The target was a glyoxalase from Actinomycetes.

Target sequence: MPAPQFSPYISFPGNAAEAFAYYAEIFGGELELSKYDDFPDMSGFPFTPPPGSVAHAQLHGGLVTLAGGDGMAMEGQALPGLESDVYSYLIGLDTVEQAEALIEAMTSSGAEVAMPFELAPWGDHYGQVKDRYGVLWALVVGGSGPEGAPGQEA

Starting minibinder sequence: GNPEVQRELEKILAEAEDDGKDPEEVVKKAFKLVKKIYGNGIPLSKHQLRILLKILRRLIRKLEEIGDKKAKQQIILLRKVIEFINFQNN

Predicted structure:
């Protein structure tokens, strides 16, 4: 058995196809995506998925590993949004320039700065952006200040 | 809870646990029951909910042992049903 694998799994409120295409553009990597429309046998399935909705998606090999798809609900029921008071995702990057470029790509495509990216008292550069889907991303560049701590990127 | 639903849950659980039953056929029965319950707003007791989730998880395990493309697709569908059920009861 290979080492254990970890990936965030996000259930979107109907826009997973758009979201994963966006994440592939921003973070790079390989996207694998299966829509409910492409399943050959949906007989008996308790829901009628909206056209284009995503059963399963997986992004890997770029800056992040991410999985997910669209949630299911009964007629008239809203699916939850993605904002969380508790969870965010942390990306460790190699250079300040790399992190600044990623932040610019996100903010020019609908993200909001939640915490400005700047040198923190512990010697790393750190900041947070909330993307256009409400997902909170923390970005860190370890040991990037004049007196930065050795060794750790996250 | 609903006595007819209780009998259906017990029957489908026995089939899900029976190694002689085709798990793909049991999935169809489980999906039909989920649609009946949630499509008609039938309330479940805590015990009945536990049985329903046990059925779905047992079917996933059997499909994982098969491991072909069709089984993997059915696992995805089963997980989406479990996700929905958890959303309804939280």

All structures and outcomes described here were computed with a predictive model, and none was confirmed by experiment.

The first design changed Q to K at position 74, in helix 4 of the binder, and predicted affinity increased. The glutamine had made no lasting contact, whereas the lysine formed a salt bridge with target D41 and a hydrogen bond to its backbone. Pairing opposite charges probably accounted for the gain, and this design became the parent sequence.

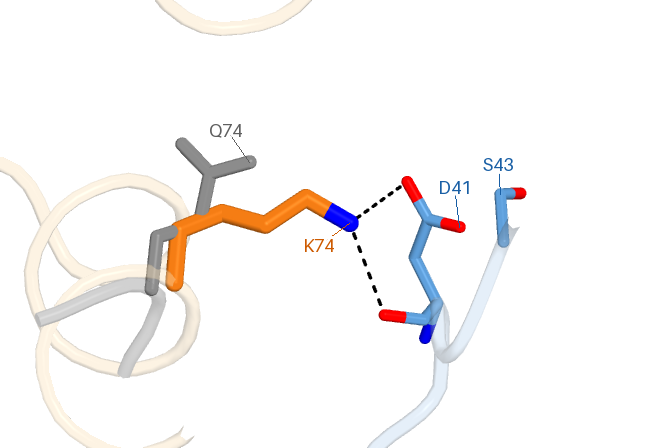
Q to K at position 74, with the old side chain in gray, the new one in orange, and target D41 and S43 in blue. These views use one predicted model apiece and draw its polar contacts as dashes; the text follows the consensus of the predictions, so the two can differ.

Substituting K to S at position 80, also in helix 4, left predicted affinity about the same. The lysine had hydrogen-bonded to target Y9 and the D70 backbone while lying against Y36 and A55; the short serine only grazed target Y36, F45 and M72. The contacts did not explain why this cost so little. The parent sequence kept K80.

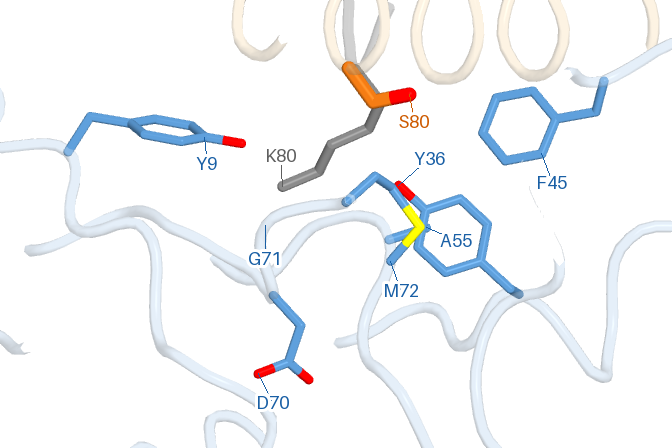
K to S at position 80, near target Y9, Y36, A55 and D70.

A design combining L to Y at position 77 with F to L at position 84, both in helix 4, ranked far lower. Binder L77 had nestled among target Y36, F39, M42 and F45, and the larger, more polar tyrosine lost F39. Binder L84 retained target F47, A73 and M74 and added M72, while binder K74 lost its hydrogen bond. A poor fit at position 77 was plausible but not isolated, and both substitutions were discarded.

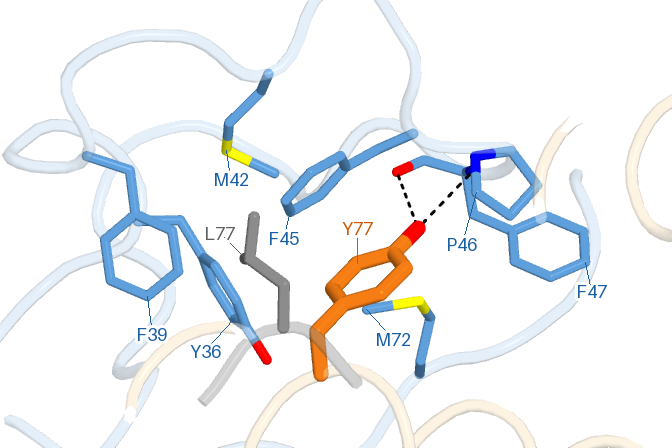
L to Y at position 77, among target Y36, F39, M42 and F45.

On its own, L to F at position 77 was predicted to diminish binding. The ring reached the same target residues as leucine, but binder K74 lost both links to target D41, and binder K80 lost contact with target Y36. The extra bulk probably displaced these neighbors, so leucine stayed.

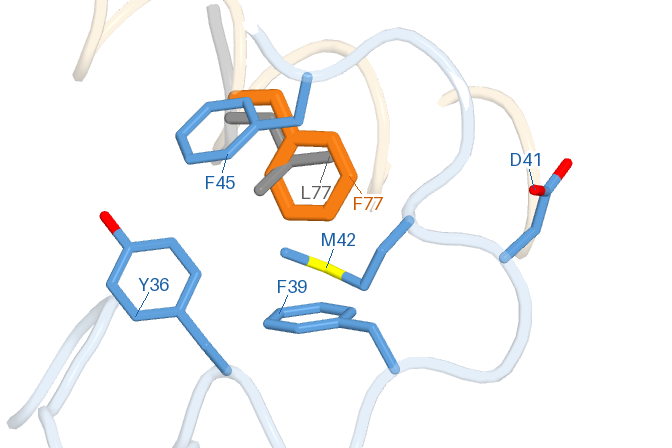
L to F at position 77, with target Y36, F39, D41, M42 and F45.

Three substitutions came together: F to I at position 31 in helix 2, and K to R at position 74 and I to M at position 76 in helix 4. Predicted affinity decreased sharply. Binder F31 had covered target G44, F45 and P46, but isoleucine missed F45. Arginine kept the salt bridge to target D41 without the hydrogen bond, and methionine held target H56 but lost F39 and A55. Binder L77 also lost target Y36 and F39, suggesting a broad loosening of hydrophobic packing. None was retained.

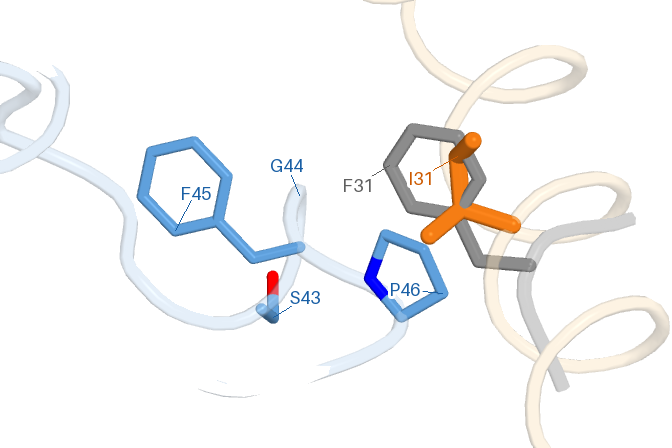
F to I at position 31, beside target G44, F45 and P46.

With F to R at position 31 alone, the design was expected to be a weaker binder and was set aside. Arginine hydrogen-bonded to the backbone of target D41 and S43 but gave up P46, and binder Y38 lost target M74. The new polar bonds apparently could not replace an aromatic ring resting against proline.

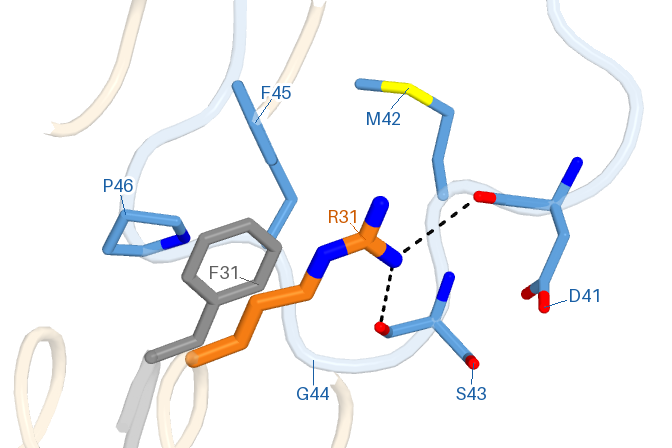
F to R at position 31, along target residues D41 to P46.

Pairing K to N at position 35, in helix 2, with K to Y at position 74 decreased predicted affinity. Asparagine preserved the contact with target P46, but the uncharged tyrosine merely brushed target D41. Losing the lysine's bonds was a likely cause, even though binder K28 formed its own salt bridge to that aspartate. The parent sequence was unchanged.

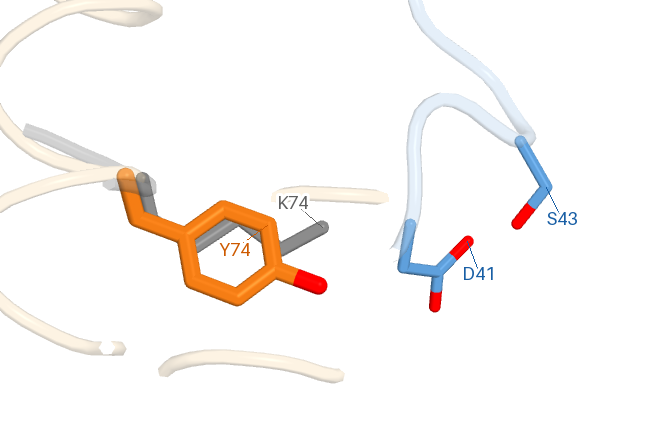
K to Y at position 74, near target D41 and S43.

The substitutions E to D at position 24 in helix 2 and K to R at position 70 in helix 4 were together predicted to boost binding. Both conserved charge, and neither new residue made steady contact with the target, although the old lysine had skimmed target D41. The contacts offered no explanation for the gain. Both entered the parent sequence.

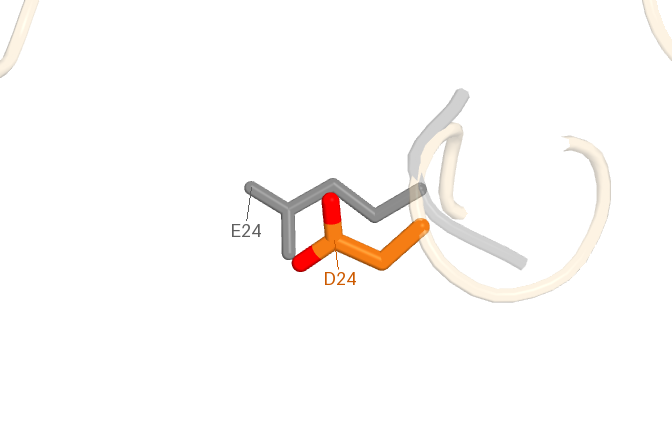
E to D at position 24, with no target residue close enough to be drawn.

Changing F to V at position 84 made little difference to the ranking. Valine kept target F47 and exchanged A73 and M74 for M72, while binder V34 and V81 also reached target F47. These neighbors may have compensated for the smaller side chain. The parent sequence retained F84.

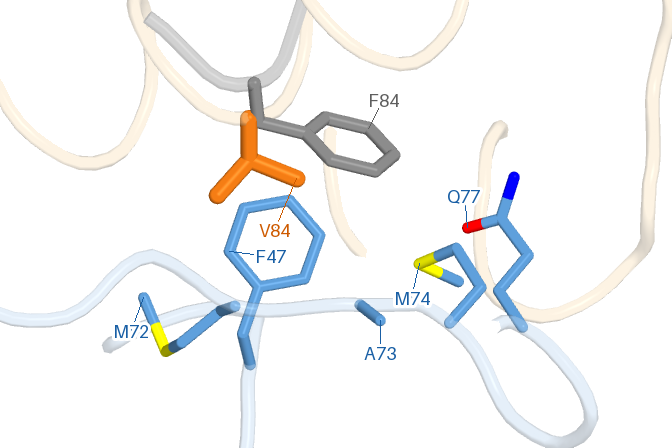
F to V at position 84, with target F47, M72, A73 and M74.

A design carrying V to A at position 34, in helix 2, and F to W at position 84 was less likely to bind, by the model. Alanine no longer reached target P46, tryptophan traded target A73 for M72, and binder K80 lost its hydrogen bond to target Y9. Either reduced packing or added bulk could have been responsible, and neither substitution was kept.

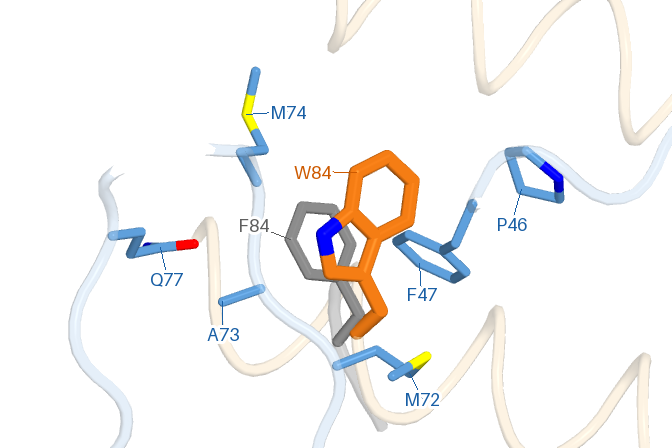
F to W at position 84, with target F47, M72, A73 and M74.

Combining F to M at position 31, K to V at position 35 and, in helix 4, Q to W at position 73 greatly decreased predicted affinity. Methionine lost target G44, valine still met P46, and tryptophan spread from target F39 onto P40 and D41. Binder K74 lost its salt bridge, perhaps crowded by the adjacent tryptophan, although the individual effects could not be separated. All three were dropped.

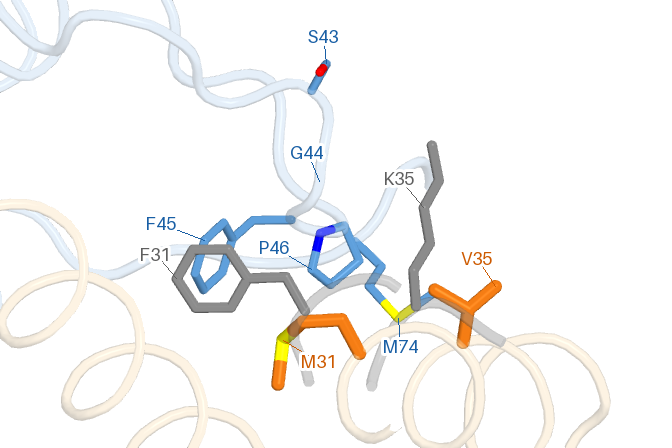
F to M at position 31 and K to V at position 35, near target G44, F45 and P46.

With Q to L at position 73 and F to L at position 87, both in helix 4, predicted binding was essentially unchanged. Binder L73 added target P40 to the existing F39 contact, and binder L87 settled against target P80, which the phenylalanine had only grazed. This extra nonpolar contact brought no evident benefit, and the pair was not adopted.

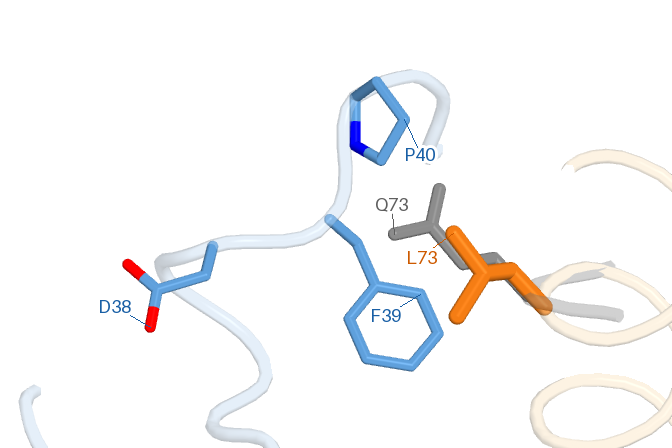
Q to L at position 73, beside target F39 and P40.

Farther along helix 4, F to A at position 87 and Q to K at position 88 gave a design that ranked about level with the parent sequence. Alanine gave up the faint contact with target P80, and lysine, like glutamine, scarcely reached target Q77. Both positions appeared peripheral, and neither substitution was carried forward.

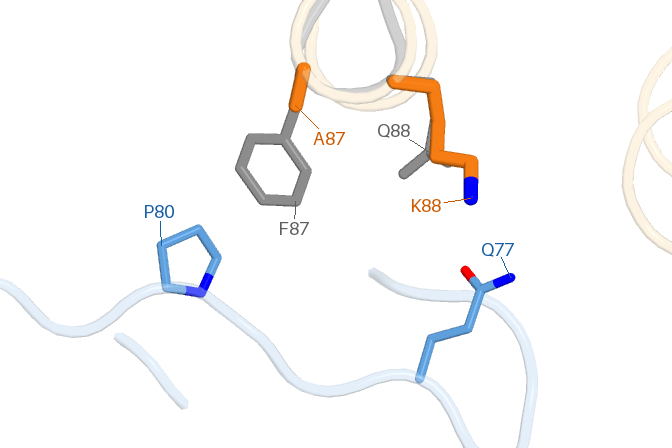
F to A at position 87 and Q to K at position 88, near target Q77 and P80.

The next design introduced R to Q at position 57 in helix 3, with Q to E at position 73 and V to T at position 81 in helix 4. Predicted affinity increased. Position 57 had no steady target contact before or after, and glutamate lay against target F39 as glutamine had. Threonine, similar in shape to valine but bearing a hydroxyl, met target F47 instead of F45 and P46. The contacts did not single out a cause, and all three joined the parent sequence.

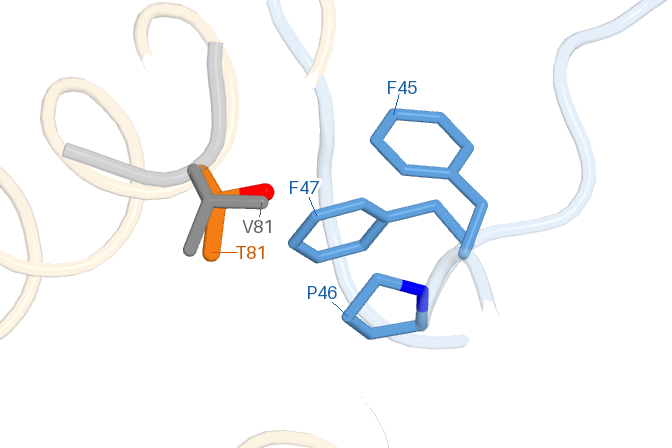
V to T at position 81, with target F45, P46 and F47.

Together, E to V at position 73 and Q to Y at position 88 were predicted to diminish binding. Valine still met target F39 and tyrosine remained at the fringe of target Q77, while binder K28 lost a contact with target S43. Removing the negative charge may have mattered, but the contacts gave little evidence. The pair was rejected.

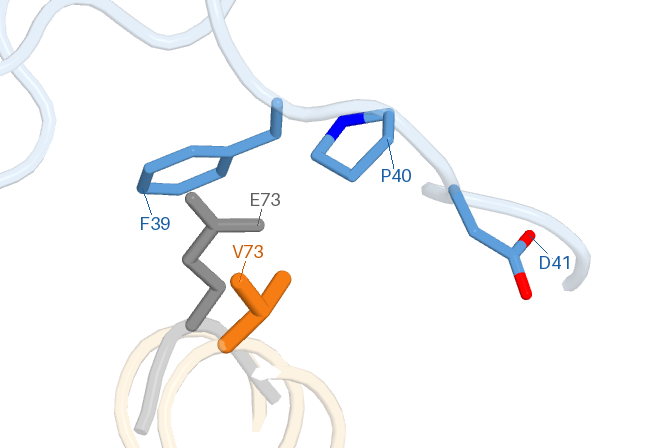
E to V at position 73, near target F39, P40 and D41.

When L to F at position 77 was combined with F to Y at position 84, the design ranked lower and was not kept. Tyrosine preserved the old ring's contacts and added a hydrogen bond to target Q77. Binder F77 kept leucine's partners, but binder K74 again lost its salt bridge to target D41, consistent with the crowding inferred earlier.

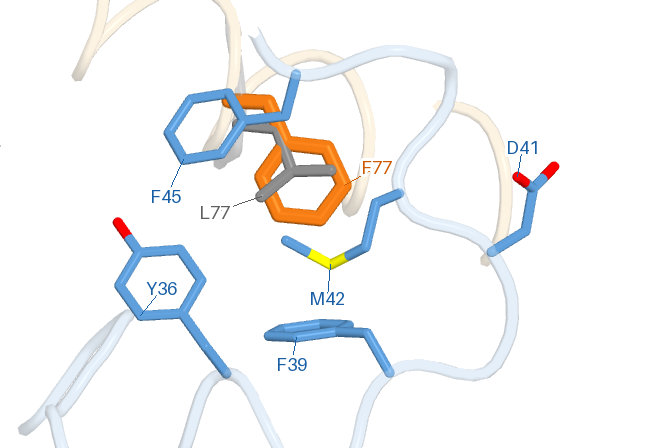
L to F at position 77, among target Y36, F39, D41, M42 and F45.

The single substitution F to M at position 84 was expected to give a weaker binder. Methionine held target F47 and M74 but lost A73, and binder T81 lost target F47. Since valine had been tolerated in an earlier parent sequence, the difficulty may have been methionine's flexibility more than the missing ring. Phenylalanine stayed.

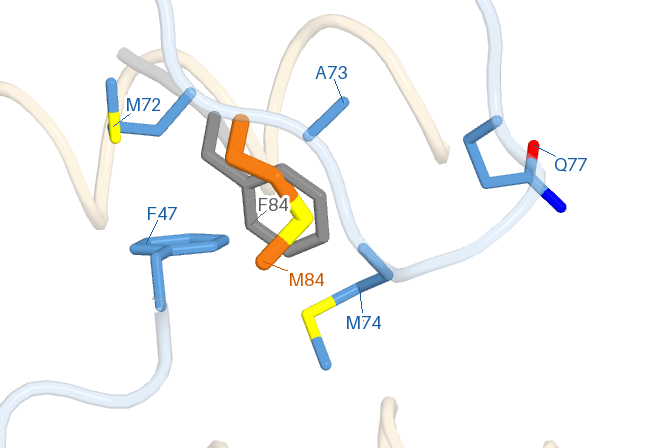
F to M at position 84, with target F47, A73 and M74.

A design with E to Q at position 73 and K to Q at position 80 was less likely to bind, by the model. Binder Q73 still touched target F39. Binder Q80 kept the hydrogen bond to target Y9 but bonded to the backbone of A55 instead of D70. Each substitution removed a charge, and the earlier tolerance of serine cautioned against blaming position 80 alone. Neither was retained.

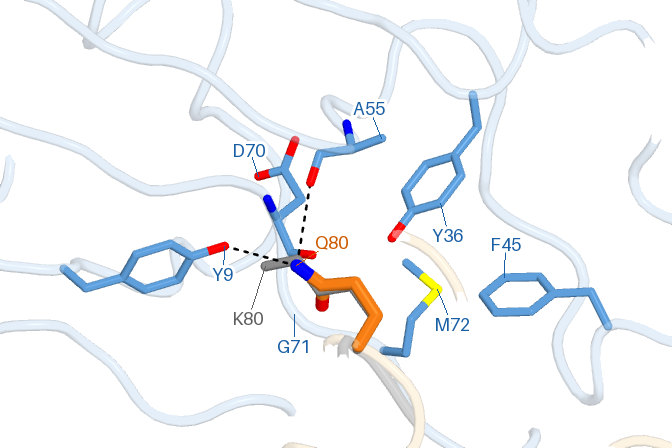
K to Q at position 80, near target Y9, A55 and D70.

The best design overall therefore carried E to D at position 24, R to Q at position 57, K to R at position 70, Q to E at position 73, Q to K at position 74 and V to T at position 81. It ranked far higher than the starting sequence, and its interface was predicted with confidence.

Final sequence: GNPEVQRELEKILAEAEDDGKDPDEVVKKAFKLVKKIYGNGIPLSKHQLRILLKILQRLIRKLEEIGDKRAKEKIILLRKTIEFINFQNN

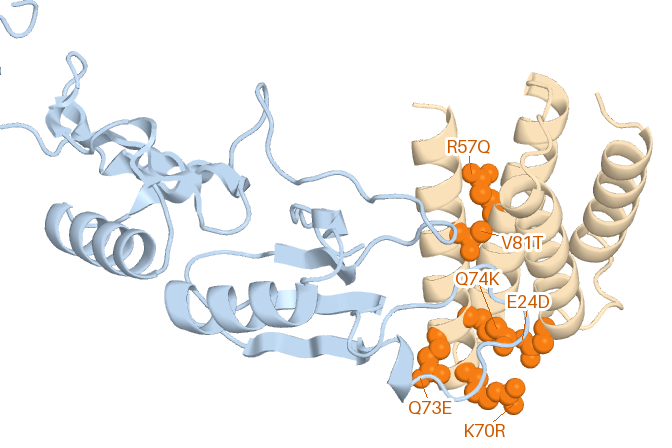
The final complex, with the target in pale blue, the binder in pale orange, and side chains that differ from the start as orange spheres.

Against this target, the predictions favored a largely hydrophobic face on binder helices 2 and 4. F31, supported by V34 and K35, covered the target loop from G44 to P46. Binder I76 met target F39 and A55, and binder L77 fitted among target Y36, F39, M42 and F45. Binder T81 and F84 lay against target F47, with valine also tolerated at position 84. Among polar contacts, the clearest preference was for lysine at position 74, opposite target D41. Binder K80 and E83 hydrogen-bonded to target Y9 and S11, respectively, although serine could replace the former and the latter was never varied. Binder D24, Q57, R70, E73 and T81 were favored only as members of groups, and position 87 appeared permissive.

The predictions argued against arginine at position 31, an aromatic ring at position 77 and methionine at position 84. They also disfavored combinations that thinned the packing on the target's G44 to P46 loop or broke the salt bridge between binder K74 and target D41, even when new contacts formed elsewhere.